Substitutions in a nanobody against a HicB-like antitoxin

The target was a HicB-like antitoxin domain-containing protein from Cytophagales, possibly a single domain of it. Its site combined a hydrophobic patch, the start of a helix and the loop at the end of the chain.

Target sequence: MNNKMMYTAVFEPASHGGFDARIEEVPEVTAQGPKIAVIKKDLLAKLAAHQKIAAEKIALRISVRVEINF

Starting nanobody sequence: QVQLVESGGGLVQAGGSLRLACIASGRTSDIVLMAWFRQAPGKEREFVAAIFWEVDKTYYGESVKGRFTISRDNAKNTVYLQMNRLKPEDTAVYFCAATEHVAVRIGPPSSWDFWGQGTQVTVSS

Backbone model:
């Protein structure tokens, strides 16, 4: 059975540049840095360790907190 | 410093299509987000669409949603705007923009670091 557990990685623009990110469902799992791809990998590794799940069993939905409106 | 060059503008009949391209050059490695804006005569620049450089996340202005598609080719440092079902009110100069520092609000032109010179799109009725 090839099921993956879905988590949401929330990225927020940081005041000093780059992004702050967290796992919405497990907020203590956080990461930061200048590049989303690198942060995503870091979040995945931390989440896998925290949840005691193989990283291959995890899927991350990306959410970036930006708005179009003024 | 980053340079942006737009191409693909022109004259098209209402209902037609155009594809714009924007080629980025210079110090492009830190670009995070690229966008298209447009400015009609007598109006301020308005947000059209944006795309993240590293992830498949896109944003569209309400007036173009469903008709325009933004896409990218990272190998060519290029962003495209496919414009379908064009209307006379789409007539404007279209500008490419890029930023290295993403703001919470991406619609204001002030949120963008680099700008192209623009390409004219004219949609005749």
């Amino acid at each position: 059975m090839n099921n993956k557990m879905m988590y949401t990685a929330v990225f927020e623009p940081a005041s000093h540049g780059g992004f702050d990110a967290r796992i919405e469902e497990v907020p203590e799992v956080t990461a930061q840095g200048p590049k989303i791809a690198v942060i995503k990998k870091d979040l995945l590794a931390k989440l896998a360790a925290h949840q005691k799940i193989a990283a291959e069993k995890i899927a991350l939905r990306i959410s970036v907190r930006v708005e179009i409106n003024f | 410093q980053v340079q942006l060059v737009e191409s693909g503008g022109g004259l098209v009949q209402a209902g037609g299509s155009l594809r714009l391209a924007c080629i980025a050059s210079g110090r492009t490695s830190d670009i995070v987000l690229m966008a298209w804006f447009r400015q009609a005569p007598g109006k301020e620049r308005e947000f059209v669409a944006a795309i993240f450089w590293e992830v498949d996340k896109t944003y569209y202005g309400e007036s173009v949603k469903g008709r325009f598609t933004i896409s990218r080719d990272n190998a060519k440092n290029t962003v495209y705007l496919q414009m379908n079902r064009l209307k006379p009110e789409d007539t404007a100069v279209y500008f490419c923009a890029a930023t290295e520092h993403v703001a919470v609000r991406i619609g204001p032109p002030s949120s963008w670091d680099f700008w192209g010179q623009g390409t004219q799109v004219t949609v005749s009725s």

Every structure and effect described here came from computational prediction, not measurement. Numbering is sequential along each chain, not by an antibody scheme.

The nanobody's CDR1 and CDR2 loops lay against target Phe19, Ile36 and Val64, while CDR3 followed the target's tail from Val66 to Phe70. Each round made substitutions in the template, meaning the best nanobody so far.

Round 1 changed glutamate 54 to threonine in CDR2 and histidine 101 to tyrosine in CDR3. Glu54 had grazed target Ala37, and His101 had no consistent partner. With both in place, the binder was predicted to underperform the template. It could not be placed reliably, and those sparse contacts did not explain the loss.

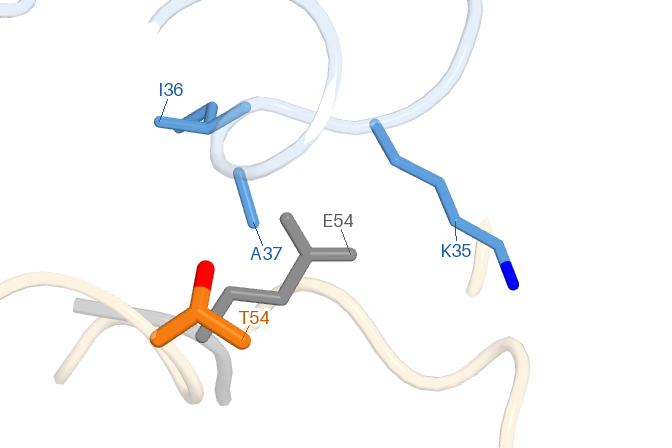
Glutamate 54 to threonine, with the old side chain gray, the new one orange and target Lys35, Ile36 and Ala37 blue. The close-ups each come from a single predicted structure, whose polar contacts are dashed; only those that persist from model to model count as bonds in the text.

Round 2 changed valine 32 to alanine in CDR1 and tyrosine 59 to valine in CDR2. Val32 had rested on target Phe19, and Tyr59 on target Val66 and Ile68. Modelling suggested much poorer binding and gave no dependable structure. Both side chains became smaller, probably giving up hydrophobic contact.

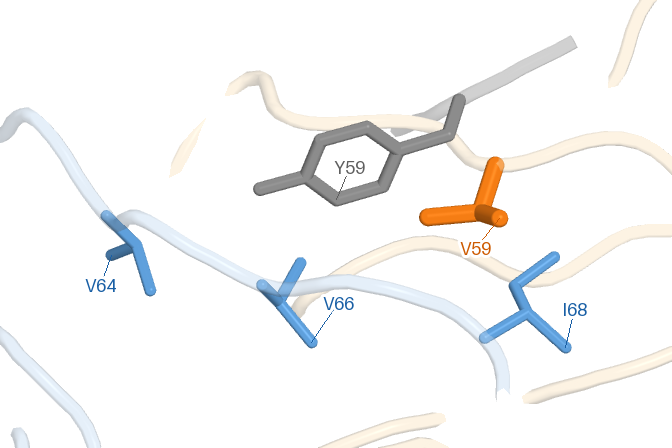
Tyrosine 59 to valine, beside target Val64, Val66 and Ile68.

Round 3 changed alanine 103 to serine and glycine 107 to asparagine, both in CDR3. Ala103 had brushed target Pro13 and Val66, while Gly107 shared a backbone hydrogen bond with target Ile68. The variant was predicted to bind more loosely. Its placement was uncertain, but a side chain at 107 may have crowded the paired backbones.

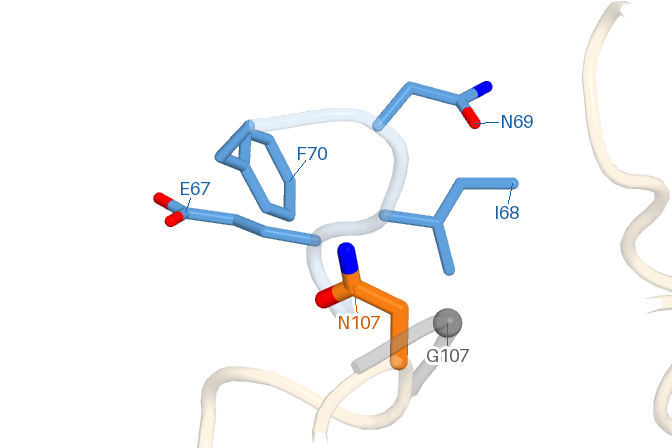
Glycine 107 to asparagine, beside target Glu67 through Phe70.

Round 4 changed glutamate 54 to glutamine, near target Ala37, and, in CDR3, valine 102 to methionine and isoleucine 106 to valine. Val102 had touched target Phe19, while Ile106 lay against target Val66 and Ile68 and paired backbones with Glu67. The target was expected to find this a far looser partner. No trustworthy structure emerged, though lengthening one hydrophobic side chain and shortening another could have spoiled a close fit.

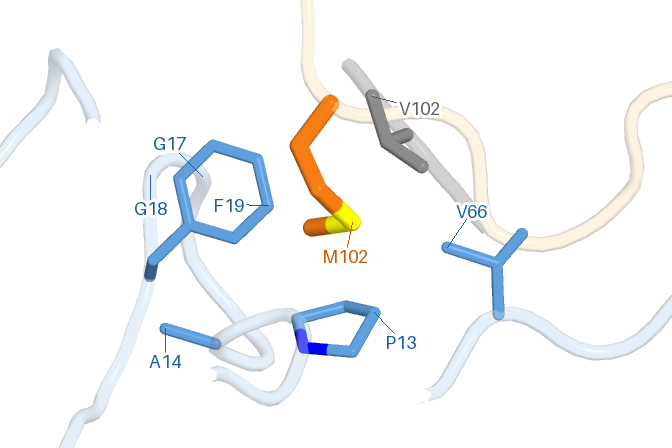
Valine 102 to methionine, near target Pro13, Phe19 and Val66.

Round 5 changed alanine 103 to glycine, at the light contact with target Pro13 and Val66, and glycine 107 to asparagine, at the backbone bond to target Ile68. The complex was predicted to be less stable, with its geometry unresolved. Asn107, shared with round 3, was the likelier cause, though it was not tested alone.

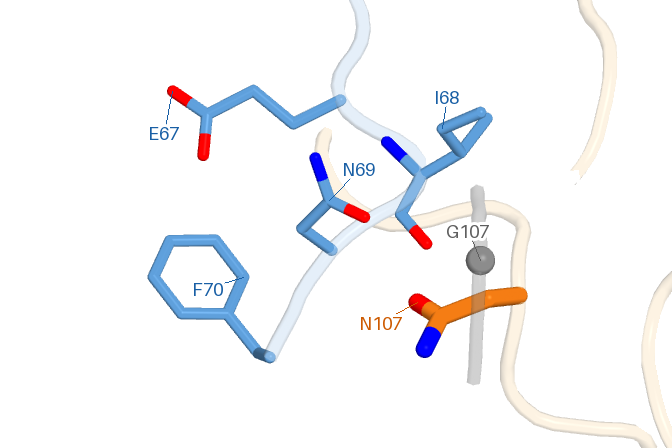
Glycine 107 to asparagine, along target Glu67 through Phe70.

Round 6 changed valine 32 to glutamate, glutamate 54 to aspartate and, in CDR3, valine 104 to tyrosine. The old residues had respectively touched target Phe19, grazed Ala37 and paired backbones with Glu67. Predicted binding strength grew, and this variant became the template.

Glu32 kept the contact with target Phe19, touched Ile36 and hydrogen-bonded to its backbone. Both Glu32 and Asp54 formed salt bridges with target Lys35, which also gained a hydrogen bond to the backbone of binder Ile31. Tyr104 kept the backbone pairing and lay against target Arg65 and Glu67. Charge pairing and broader coverage of the tail may both have helped.

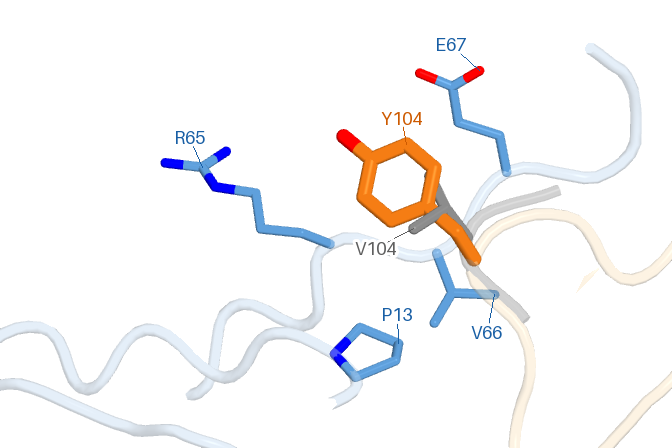
Valine 104 to tyrosine, beside target Arg65, Val66 and Glu67.

Round 7 changed isoleucine 31 to methionine in CDR1 and phenylalanine 52 to arginine in CDR2. The Ile31 backbone had bonded to target Lys35, and Phe52 had covered target Ile36 and Val64. The binder fell far behind the template in predicted binding and had no reliable placement. Putting a charge against hydrophobic side chains was a plausible cause.

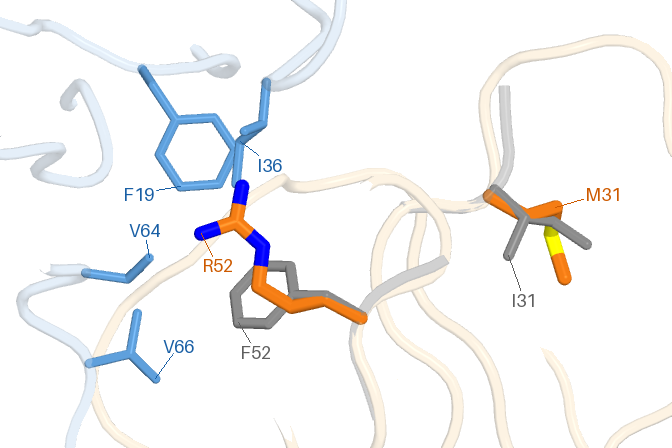
Phenylalanine 52 to arginine and isoleucine 31 to methionine, laid onto the template's pose near target Phe19, Ile36 and Val64.

Round 8 changed isoleucine 31 to glutamate, at the backbone bond to target Lys35, and alanine 103 to phenylalanine, where the methyl group had skimmed target Pro13 and Val66. The calculation suggested much poorer binding, without a clear structure. The ring may have lacked room, although Glu31 could also have been responsible.

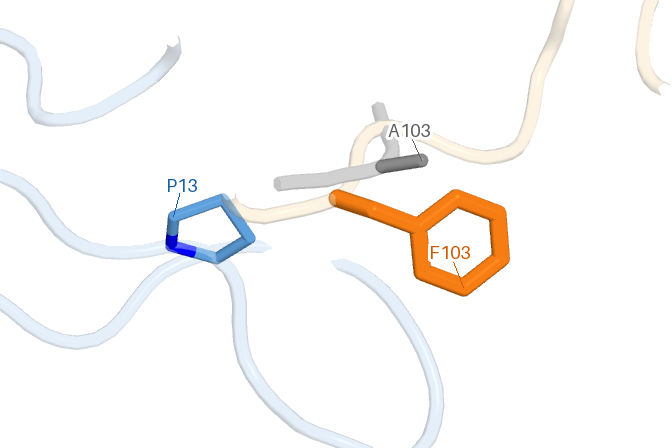
Alanine 103 to phenylalanine, beside target Pro13.

Round 9 changed valine 102 to phenylalanine, tyrosine 104 to aspartate and isoleucine 106 to valine. Val102 had met target Phe19, and the other two had lined target Arg65 through Glu67. The variant was computed to bind far more loosely. Its contacts were uncertain, but crowding at 102, repulsion between Asp104 and target Glu67, and thinner packing at 106 were all possible.

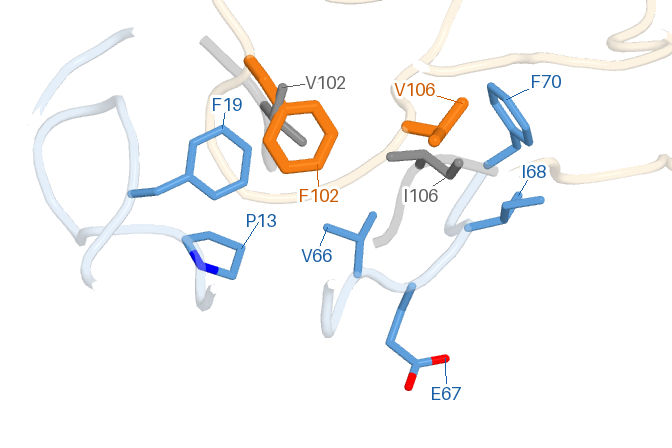
Isoleucine 106 to valine and valine 102 to phenylalanine, near target Phe19, Val66 and Ile68.

Round 10 changed aspartate 54 to glutamate and, in CDR3, arginine 105 to histidine. Asp54 had engaged target Lys35 and Ala37, while Arg105 lay on target Asn69 and Phe70, bonding to the latter's backbone. The target was expected to find this a tighter partner, and it became the template.

Glu54 kept target Ala37 but lost the salt bridge. His105 retained the packing and bonded to the backbone of target Asn69 instead, while Tyr104 gained contact with target Val66 and Ile106 with target Ile68. A closer fit along the tail may have outweighed the lost bridge.

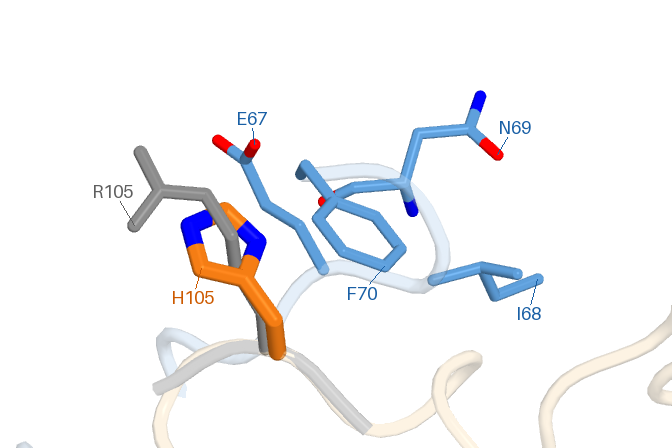
Arginine 105 to histidine, beside target Asn69 and Phe70.

Round 11 changed histidine 105 to isoleucine and proline 108 to isoleucine in CDR3. Both had touched target Phe70, and His105 also held target Asn69. The modelled complex was more stable, so both substitutions entered the template. Ile105 lay on target Asn69 and Phe70, and Ile108 on the same phenylalanine. Hydrogen bonds from binder positions 59 and 105 disappeared, as did one from Tyr104 and the contact of Ile106 with target Ile68. Better hydrophobic coverage of target Phe70 may have compensated, though the contacts alone did not explain the gain.

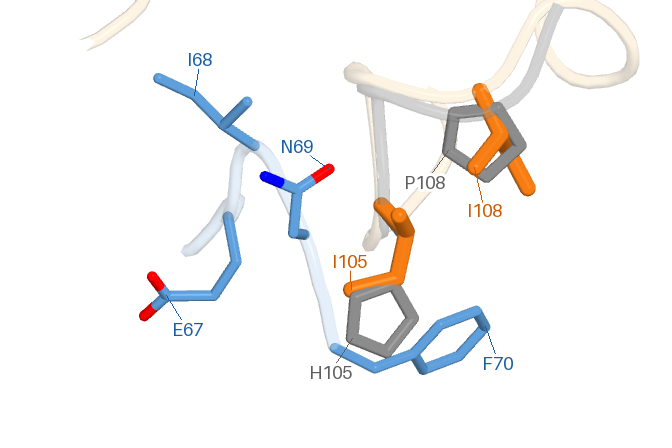
Histidine 105 to isoleucine and proline 108 to isoleucine, beside target Asn69 and Phe70.

Round 12 changed serine 29 to aspartate in CDR1 and tyrosine 59 to glutamate. Ser29 had brushed target Lys35, and Tyr59 had spanned target Val66 and Ile68. This binder was predicted to underperform the template. The Asp29 backbone bonded to target Lys35 in place of Ile31, Glu32 lost some contacts, and Glu59 kept only target Val66. A carboxylate probably suited that hydrophobic surface less than a ring did.

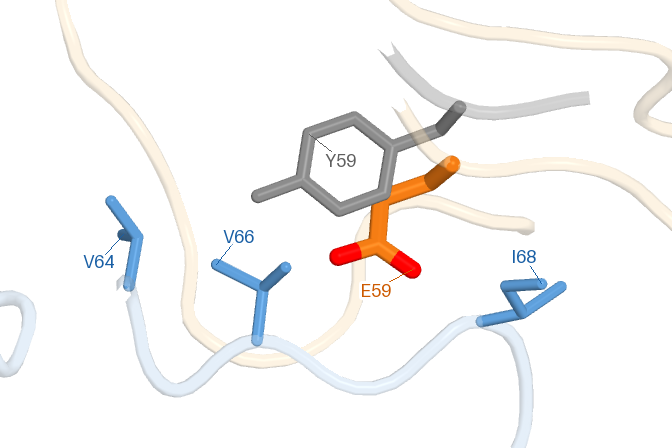
Tyrosine 59 to glutamate, beside target Val64, Val66 and Ile68.

Round 13 changed serine 29 to aspartate, tyrosine 104 to lysine and isoleucine 106 to asparagine. Ser29 had just reached target Lys35, while the others shared target Val66 and paired backbones with Glu67. Modelling suggested much poorer binding and left the arrangement unsettled. Polar replacements probably removed hydrophobic support along the tail.

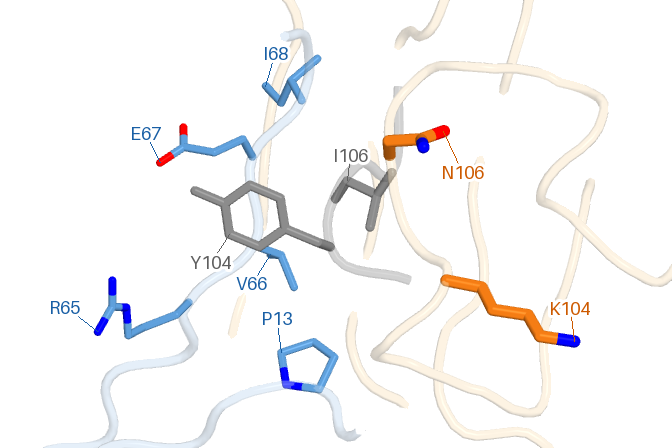
Tyrosine 104 to lysine and isoleucine 106 to asparagine, laid onto the template's pose beside target Arg65 through Ile68.

Round 14 changed tyrosine 59 to asparagine and glycine 107 to tyrosine. Both had engaged target Ile68, by side chain and backbone respectively. The variant was predicted to bind far more loosely. Asn59 lost target Val66. Tyr107 spread over target Glu67 through Phe70 but lacked the backbone bond, and Ile105 lost target Asn69 and Phe70. The ring seemed to displace more useful contacts than it supplied.

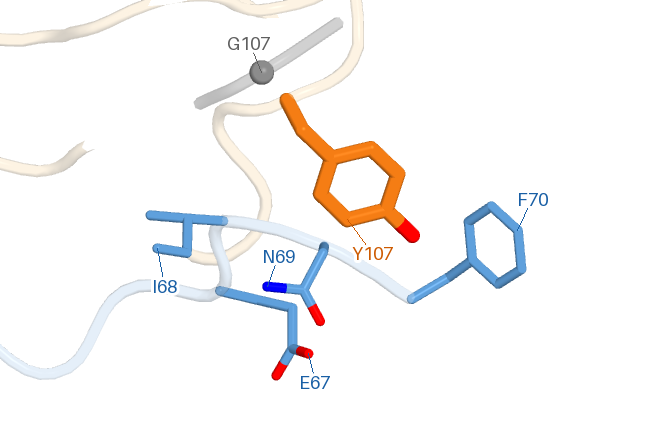
Glycine 107 to tyrosine, beside target Glu67 through Phe70.

Round 15 changed tyrosine 104 to proline and glycine 107 to asparagine. Tyr104 had covered target Arg65 through Glu67, and Gly107 had paired with target Ile68. The target was expected to find this a much looser partner. Pro104 stayed by the backbone of target Glu67 but packed only against Pro13. Asn107 touched target Ile68 and Asn69, trading the original backbone bond for one to Asn69. Losing both the ring and that pairing probably hurt.

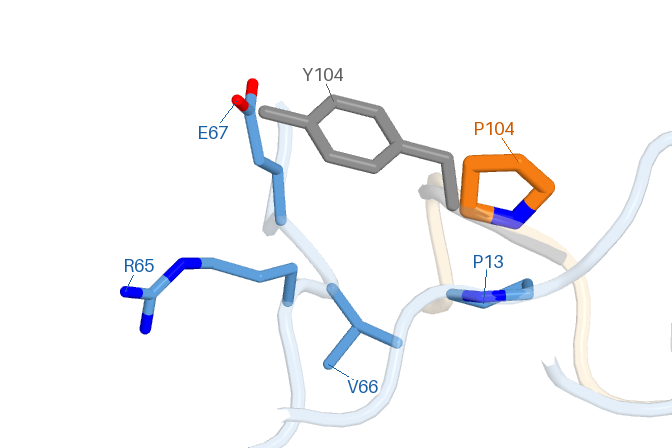
Tyrosine 104 to proline, near target Pro13 and Arg65 through Glu67.

Round 16 changed serine 29 to leucine, aspartate 30 to lysine and isoleucine 105 to valine. The two CDR1 residues had grazed target Lys35, and Ile105 had rested on target Asn69 and Phe70. The complex was predicted to be about as stable as before, so the template stayed. Val105 kept both contacts, Phe52 reached target Phe19, and target Lys35 bonded to the Leu29 backbone and Glu54. The substituted positions appeared tolerant, unless opposing effects cancelled.

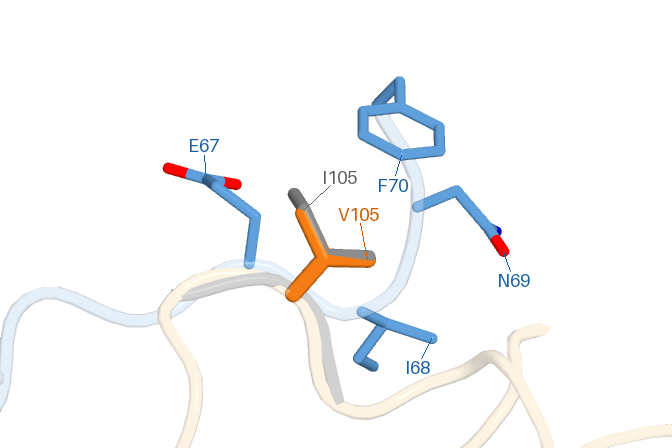
Isoleucine 105 to valine, beside target Asn69 and Phe70.

Round 17 changed glutamate 54 to isoleucine and valine 102 to tryptophan. The old residues had touched target Ala37 and Phe19 respectively. Predicted binding strength shrank sharply, and no reliable structure resulted. As with methionine and phenylalanine, excess bulk at 102 was a plausible cause, though losing the acid at 54 may have contributed.

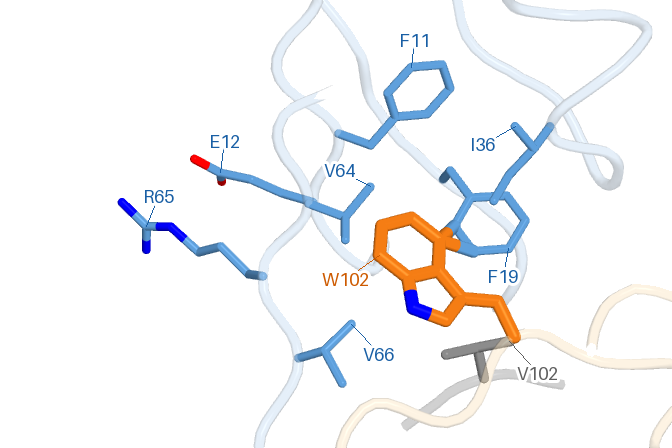
Valine 102 to tryptophan, near target Phe19, Ile36, Val64 and Val66.

The best design came from round 11, with far better predicted binding than the start and a moderately confident interface. It carried valine 32 to glutamate, valine 104 to tyrosine, arginine 105 to isoleucine and proline 108 to isoleucine.

Final nanobody sequence: QVQLVESGGGLVQAGGSLRLACIASGRTSDIELMAWFRQAPGKEREFVAAIFWEVDKTYYGESVKGRFTISRDNAKNTVYLQMNRLKPEDTAVYFCAATEHVAYIIGIPSSWDFWGQGTQVTVSS

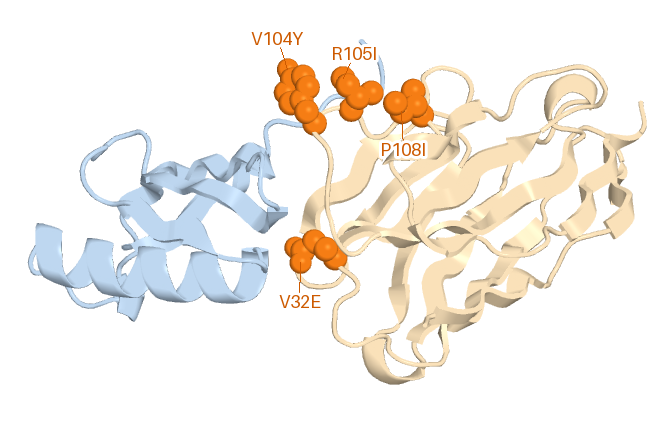
The whole final complex, with the target pale blue, the binder pale orange and side chains that differ from the start as orange spheres.

Because substitutions always came in groups, each positional preference remained an inference. The predictions favored a CDR3 that paired backbones with target Glu67 and Ile68, using tyrosine at 104, isoleucine at 106 and glycine at 107, with branched hydrophobic residues at 105 and 108 against target Phe70. They also favored aromatic Phe52 and Tyr59 on the hydrophobic patch, glutamate at 32 facing target Lys35, an acid at 54, and compact residues at 102 and 103. Framework Phe47 touched target Ile68 but was never varied. The changes they disfavored were added bulk at 102, a side chain at 107, a shorter or polar residue at 106, and loss of the rings at 52, 59 and 104.